Antibody variants against MPRIP

The target was human myosin phosphatase Rho-interacting protein (MPRIP).

Target sequence: KPIYGGWLLLAPDGTDFDNPVHRSRKWQRRFFILYEHGLLRYALDEMPTTLPQGTINMNQCTDVVDGEGRTGQKFSLCILTPEKEHFIRAETKEIVSGWLEMLMVYPR

Starting antibody Fv, numbered sequentially along each chain: VH: EVQLVESGGGLVQPGRSLRLSCAASGFTFSSYAMHWVRQAPGKGLEWVSTISGSGVETKYADSVEGRFTISRDNAKNSLYLQMNSLRAEDTAVYYCAKDYPYDHDYFDSWGQGTLVTVSS VL: DIQMTQSPSSLSASVGDRVTITCRASQSIYSYLAWYQQKPGKAPKLLIYAASTLQSGVPSRFSGSGSGTDFTLTISSLQPEDVATYYCQQYDFWPLTFGQGTKVEIK

Predicted complex (target, then binder):
């Protein structure tokens, strides 16, 4: 059962912010849905039936931190999991703040 | 049906300004990033500028940054390009282009273009 | 900036011929590559996106392949209406960049 959702920009898999060339790499717009059991899913459009491009298990999330230092982008967050780091950003402070509020309950 | 109609092109002297407009219909304008792409006579395509659906985020080619300003009025379904300090190398057909719905920055619909000629 | 190099710059072929156009990126753009067709005096038209996905309404004789740095547009059986200049465009990096174009003519 979905409890939150919205459009965000996601850094593509394989983006290395320590590589200067990758800082010009385009972020990809994805529709994110947070489900009540901690599954964070993202897909190409807002329809829940659309095949997801990927998922993040928020129950395995170790931290949700400000992303600006790593990414150089305002309104960005880093979601840390044991397997990899996920970078998202929003167009406005209000949008990113809403997401941070929803996501920060998961890290212990 | 998606329609994009550019206007505002013409002959103008170097150093002067022009404002291009693009009237959009057939889709929810505010939901899509919009782009300007130009083509010098007999030459290839060159991306000029992009504006997000909300209008908050803009990008420019280095060749026009600081001189051109992209904007949009979502209430009027209109995209604009303010071109200041025009140079001969800005001579081109300017196309208004609609982004694909999922933020991909490739262009699924194009207008027919408006010619800008910058000449003494 | 990502440079996109098309080959050949022009070609001439007979109706029914298989035509192959290549596009090479100066560094990996994964599959973030689109192909456009532009007929003389007209605006460009999207043919293929994501390197290999055919846009709705595009004839099935057009196909795309490749990933990373090397991409190919194929017209399996050239038709008279396919006379045009074809452009590739990468959309993985800012600025967005196009290849220089490949002009296709009928012998």
């Amino acid at each position: 059962k979905p409890i939150y959702g919205g459009w965000l920009l996601l850094a593509p898999d394989g983006t290395d912010f320590d590589n200067p060339v990758h800082r010009s790499r385009k972020w990809q717009r994805r529709f994110f849905i947070l489900y009540e059991h901690g599954l964070l899913r993202y897909a190409l459009d807002e329809m829940p039936t659309t095949l997801p491009q990927g998922t993040i298990n928020m129950n395995q999330c170790t931290d949700v931190v400000d992303g600006e230092g790593r990414t150089g982008q305002k309104f960005s967050l880093c979601i840390l999991t044991p397997e990899k780091e996920h970078f998202i950003r929003a167009e406005t402070k209000e949008i990113v703040s809403g997401w941070l509020e929803m996501l920060m309950v998961y890290p212990r | 049906e998606v329609q994009l109609v550019e206007s505002g092109g013409g002959l103008v002297q170097p150093g002067r300004s022009l404002r291009l407009s693009c009237a959009a219909s057939g889709f929810t304008f505010s939901s899509y990033a919009m782009h300007w792409v130009r083509q010098a006579p007999g030459k290839g395509l060159e991306w000029v500028s992009t504006i997000s659906g909300s209008g908050v985020e803009t990008k420019y080619a280095d060749s026009v940054e600081g001189r051109f300003t992209i904007s949009r009025d979502n209430a009027k379904n209109s995209l604009y390009l303010q071109m200041n300090s025009l140079r001969a190398e800005d001579t081109a057909v300017y196309y208004c282009a609609k982004d694909y719905p999922y933020d991909h920055d490739y262009f699924d619909s194009w207008g027919q273009g408006t010619l800008v000629t910058v000449s003494s | 900036d990502i440079q996109m190099t098309q080959s050949p710059s022009s070609l001439s072929a007979s109706v029914g011929d298989r035509v192959t156009i290549t596009c090479r990126a100066s560094q990996s753009i994964y599959s973030y590559l689109a192909w456009y067709q532009q007929k003389p005096g007209k605006a460009p038209k999207l043919l293929i996106y994501a390197a290999s996905t055919l846009q709705s309404g595009v004839p099935s004789r057009f196909s795309g392949s490749g990933s990373g740095t090397d991409f190919t547009l194929t017209i399996s059986s050239l038709q008279p209406e396919d006379v045009a200049t074809y452009y590739c465009q990468q959309y993985d990096f800012w600025p967005l960049t196009f290849g220089q174009g490949t002009k296709v003519e009928i012998k």

The structures were computed, and every effect on binding is a prediction drawn from them, not a measurement.

The first variant combined heavy p.Tyr102Trp with light p.Tyr32Phe and p.Tyr91Glu. Heavy Tyr102 had rested against target Trp7, Leu44 and Asp45, light Tyr32 against target Gln28, and light Tyr91 had grazed target Lys26. This variant was predicted to perform worse than the starting design. It gave no reliable pose, so no contacts could explain the decline.

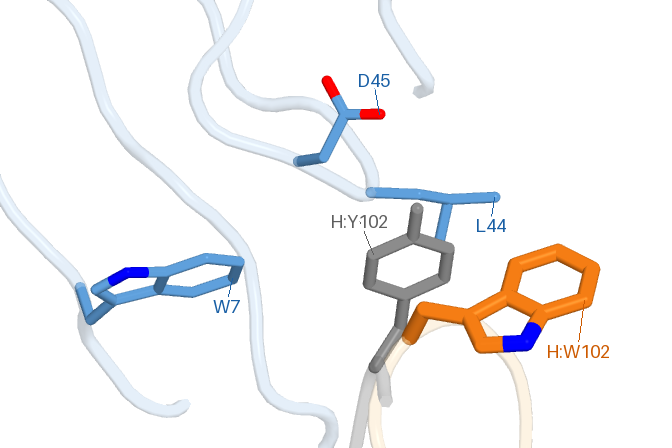
Heavy p.Tyr102Trp, with the old side chain gray, the new one orange, and target Trp7, Leu44 and Asp45 blue. In every panel, a dashed line is a polar contact in that particular model; a bond that most other predictions lack is treated as absent in the text.

Heavy p.Tyr102Leu and light p.Tyr91Gln revisited two of those positions, joined by light p.Phe93Tyr, where the phenylalanine had lain against target Val21 and Arg25. Given these mutations, the model expected essentially unaltered binding, and the starting design stayed. Heavy Leu102 kept only target Leu44, while both light chain replacements touched the same residues as before. Elsewhere, heavy Ser31 and His104 gained hydrogen bonds to target Arg29 and Arg30, respectively, perhaps offsetting the lost packing.

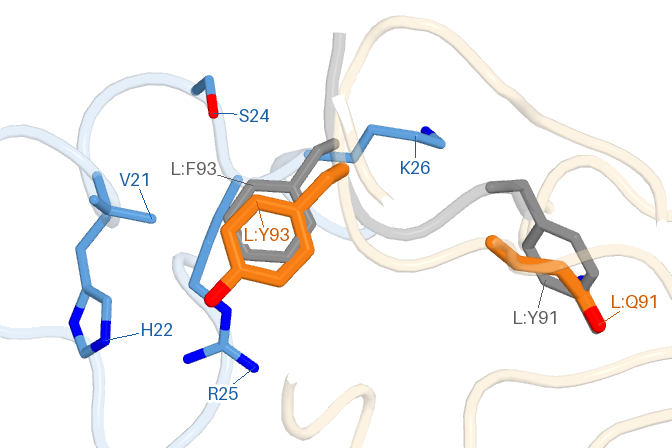
Light p.Phe93Tyr and p.Tyr91Gln with target Val21, Arg25 and Lys26.

Next came heavy p.Glu57Ser with light p.Tyr30Met and p.Phe93Thr. Heavy Glu57 had formed a salt bridge with target Arg89, and both light chain rings had leaned on target Arg25. Predicted binding was far weaker than that of the starting design. No dependable pose emerged. Losing a charge pair and two aromatic surfaces together was a plausible cause.

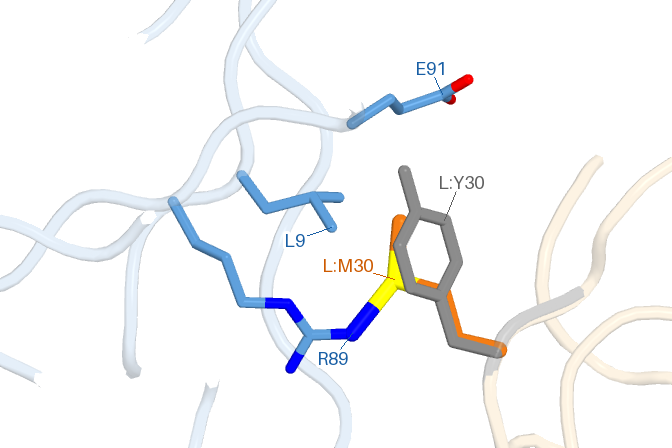
Light p.Tyr30Met, with the old binder laid onto the new pose and target Leu9, Arg89 and Glu91 shown.

Another variant joined heavy p.Val56Tyr and p.Lys59Tyr to light p.Phe93Tyr. Heavy Val56 had only brushed target Glu91, heavy Lys59 had no steady partner, and light Phe93 had touched target Val21 and Arg25. In the model, this variant performed slightly better and became the best design so far. Heavy Tyr56 packed against target Glu91 and Thr92, heavy Tyr59 hydrogen-bonded to target Arg89, and light Tyr93 added target Ser24. The tyrosines seemed to broaden the interface, though none could be credited alone.

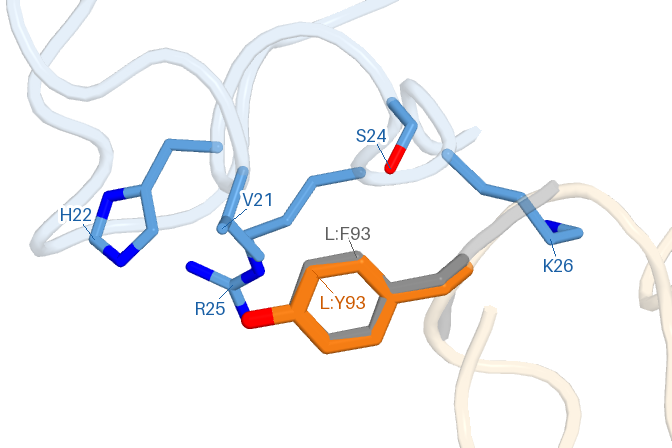
Light p.Phe93Tyr with target Val21, Ser24 and Arg25.

On that background, light p.Tyr30Lys and p.Tyr91Trp replaced one ring that had rested on target Arg25 and another that had skimmed target Lys26. The model expected greatly diminished binding and could not place the antibody with confidence. Lysine might have been repelled by this basic loop, or tryptophan might have crowded it.

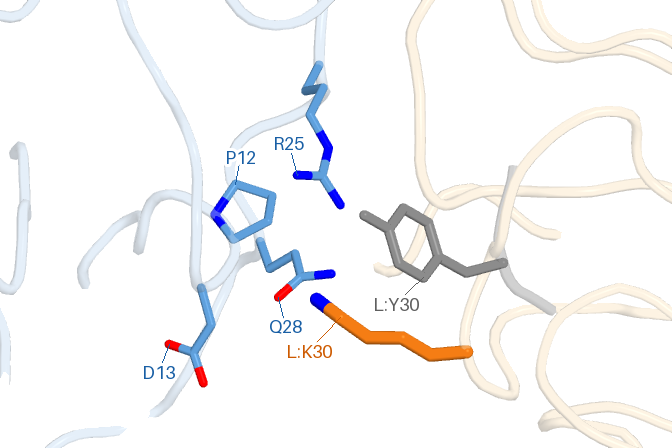
Light p.Tyr30Lys with target Pro12, Asp13, Arg25 and Gln28.

Heavy p.Tyr102Leu was then paired with light p.Tyr30Phe, changing the residue on target Trp7, Leu44 and Asp45 and the one on target Arg25. Computed binding was weaker than that of the best design so far, and the pose was uncertain. The same leucine had been tolerated earlier, which hinted that the missing hydroxyl at light position 30, or the different background, mattered.

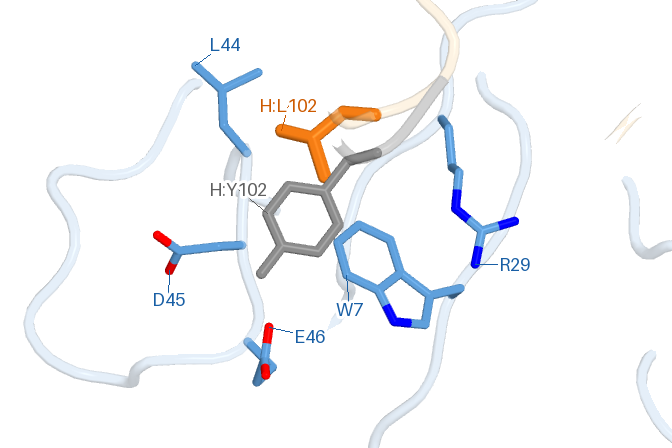
Heavy p.Tyr102Leu with target Trp7, Leu44 and Asp45.

Heavy p.His104Glu came with light p.Tyr30Trp. The histidine had made only glancing contact with target Lys26 and Leu44, while the tyrosine had packed against target Arg25. This variant was predicted to outperform the best design so far, and both mutations were carried forward. Heavy Glu104 formed a salt bridge with target Arg30, light Trp30 brushed target Asp13, Gly14 and Arg25, and heavy Tyr102 lost target Trp7. The new charge pair was a plausible source of the gain, although this variant did not isolate it.

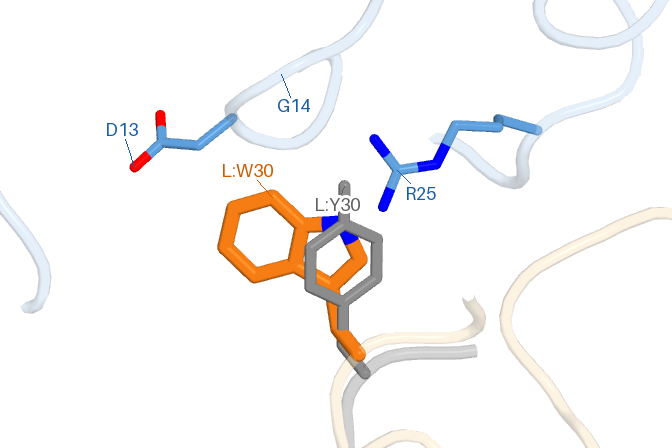
Light p.Tyr30Trp with target Asp13, Gly14 and Arg25.

Light p.Tyr93Lys replaced a ring that by then sat against target Val21, His22 and Arg25. Given this mutation, the model expected sharply diminished binding. There was no trustworthy pose to inspect, but lysine probably gave up aromatic packing while bringing a positive charge near target Arg25.

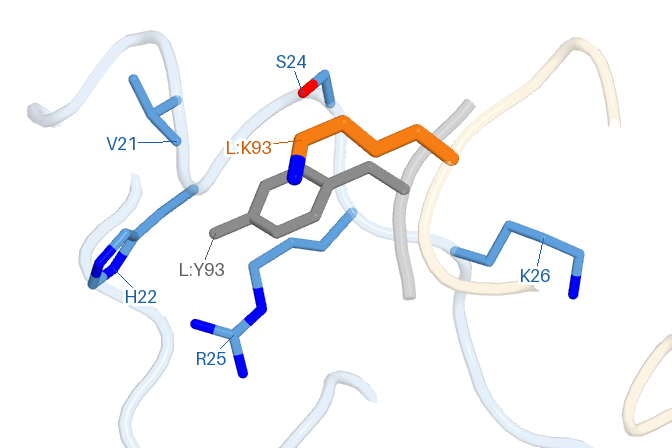
Light p.Tyr93Lys with target Val21, His22 and Arg25.

Heavy p.Glu57Thr and p.Glu104His changed the glutamates that had paired with target Arg89 and Arg30. Predicted binding was far weaker than that of the best design so far, with no settled pose. Removing two salt bridges was the likely reason. Earlier designs had docked with heavy His104, which cast particular suspicion on the loss of heavy Glu57.

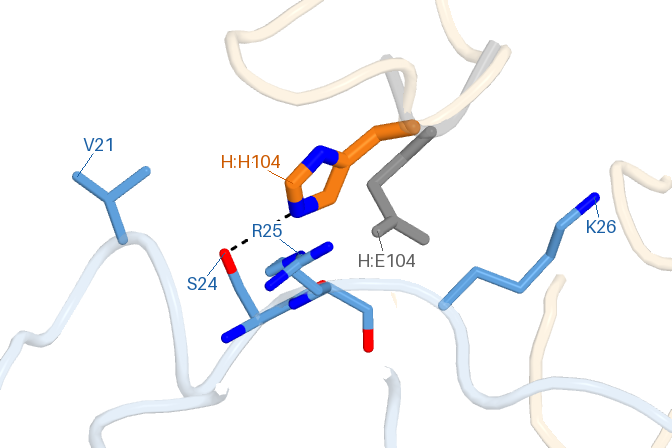
Heavy p.Glu104His, with the old binder laid onto the new pose and target Val21, Ser24, Arg25 and Lys26 shown.

Heavy p.Glu104His was also tried with light p.Trp30Lys, replacing the partner of target Arg30 and the ring near target Asp13, Gly14 and Arg25. In the model, this variant performed far worse than the best design so far. Its pose was unresolved, but removing an acid and adding a base presumably suited this positively charged surface poorly.

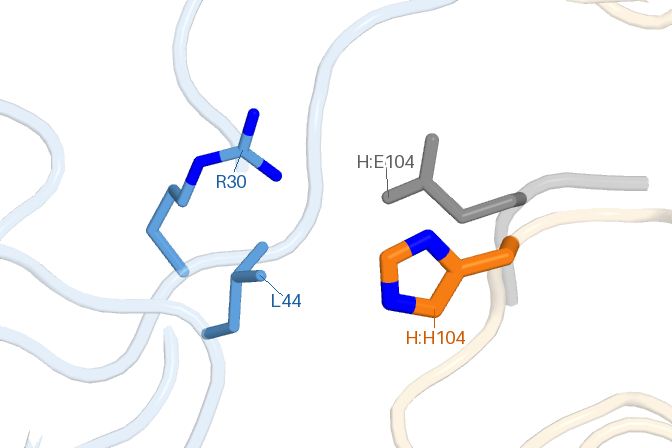
Heavy p.Glu104His with target Arg30 and Leu44.

Light p.Trp94Asp changed a residue that had packed against target Lys26 and shared a backbone hydrogen bond with target Ser24. The model expected much poorer binding and offered no reliable pose. Although aspartate could in principle pair with lysine, the large ring was probably needed for packing or for positioning the backbone.

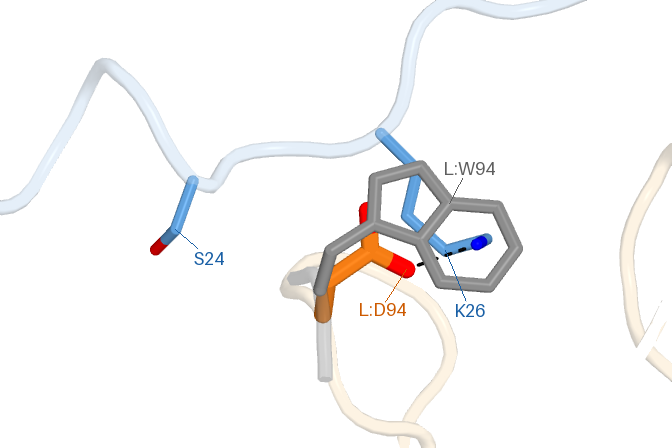
Light p.Trp94Asp with target Ser24 and Lys26.

Heavy p.Asp105Gly removed a side chain that had both rested on target Lys26 and formed a salt bridge with it. Predicted binding was far stronger, making this the best design so far. Glycine hardly touched target Lys26, and light Leu96 lost its packing there, but heavy Asp103 took over the salt bridge and heavy Tyr102 regained target Trp7. Glycine may have let the loop settle more comfortably, or eased repulsion among three consecutive acids.

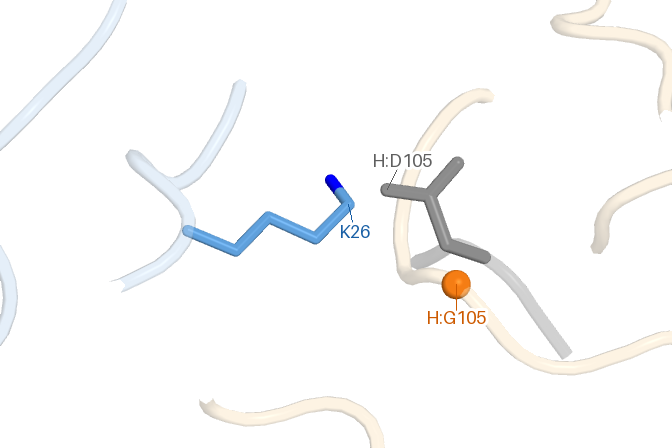
Heavy p.Asp105Gly with target Lys26.

Heavy p.Glu104Gln swapped the partner of target Arg30 for a neutral residue of similar size. This variant was predicted to perform worse than the best design so far. Heavy Gln104 made a backbone hydrogen bond to target Lys26, but the bridge to target Arg30 disappeared, as did the one between heavy Asp103 and target Lys26. New contacts from heavy Tyr102 to target Leu44 and Glu46 did not compensate, suggesting that the charge itself mattered.

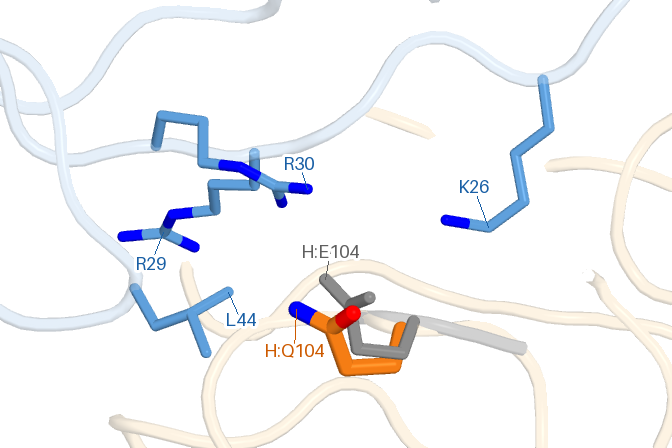
Heavy p.Glu104Gln with target Lys26, Arg29, Arg30 and Leu44.

Heavy p.Asp103Lys reversed the charge of a residue that had bridged to target Lys26 and Arg29. Given this mutation, the model expected greatly diminished binding. The lysine kept a backbone hydrogen bond to target Lys26 and packed against target Leu9, but lost both salt bridges and sat near target Arg89. Trading attraction for repulsion probably accounted for the drop.

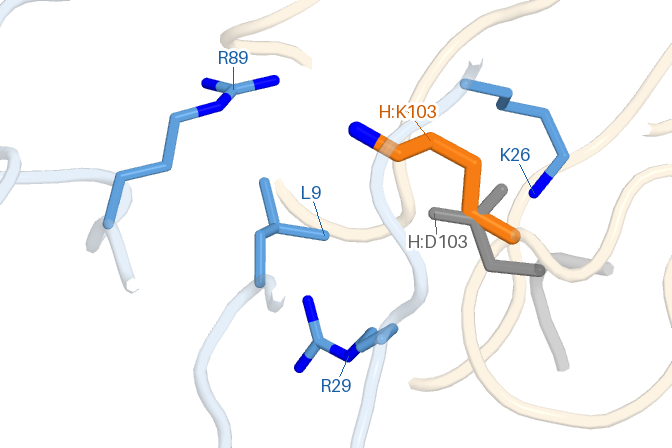
Heavy p.Asp103Lys with target Leu9, Lys26, Arg29 and Arg89.

The best design overall carried heavy p.Val56Tyr, p.Lys59Tyr, p.His104Glu and p.Asp105Gly with light p.Tyr30Trp and p.Phe93Tyr. It had a confidently modeled interface and was predicted to bind far better than the start.

Final sequence: VH: EVQLVESGGGLVQPGRSLRLSCAASGFTFSSYAMHWVRQAPGKGLEWVSTISGSGYETYYADSVEGRFTISRDNAKNSLYLQMNSLRAEDTAVYYCAKDYPYDEGYFDSWGQGTLVTVSS VL: DIQMTQSPSSLSASVGDRVTITCRASQSIWSYLAWYQQKPGKAPKLLIYAASTLQSGVPSRFSGSGSGTDFTLTISSLQPEDVATYYCQQYDYWPLTFGQGTKVEIK

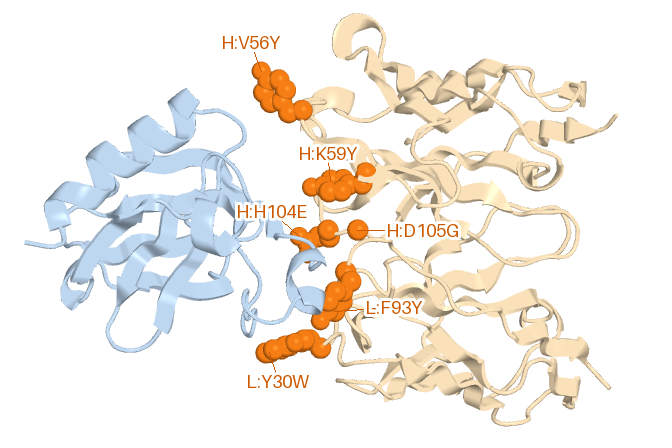
The final complex, with the target pale blue, the binder pale orange and side chains that differ from the start as orange spheres.

The predictions favored well-placed acids facing this target's basic residues: heavy Glu57 for target Arg89, heavy Asp103 for target Lys26 and Arg29, and heavy Glu104 for target Arg30. Light Asp92, never varied, paired with target Arg25. More acid was not always favored, since glycine far outperformed aspartate at heavy position 105.

Around those charges, the predictions favored aromatic side chains, most clearly at light positions 93 and 94, against the target stretch from Val21 to Lys26. Heavy Tyr56, heavy Tyr102 and light Trp30 added packing, though those positions were changed only in combinations. The models argued against removing the acids at heavy 57, 103 and 104, replacing the rings at light 93 and 94 with charged residues, and placing lysine near the target's arginines.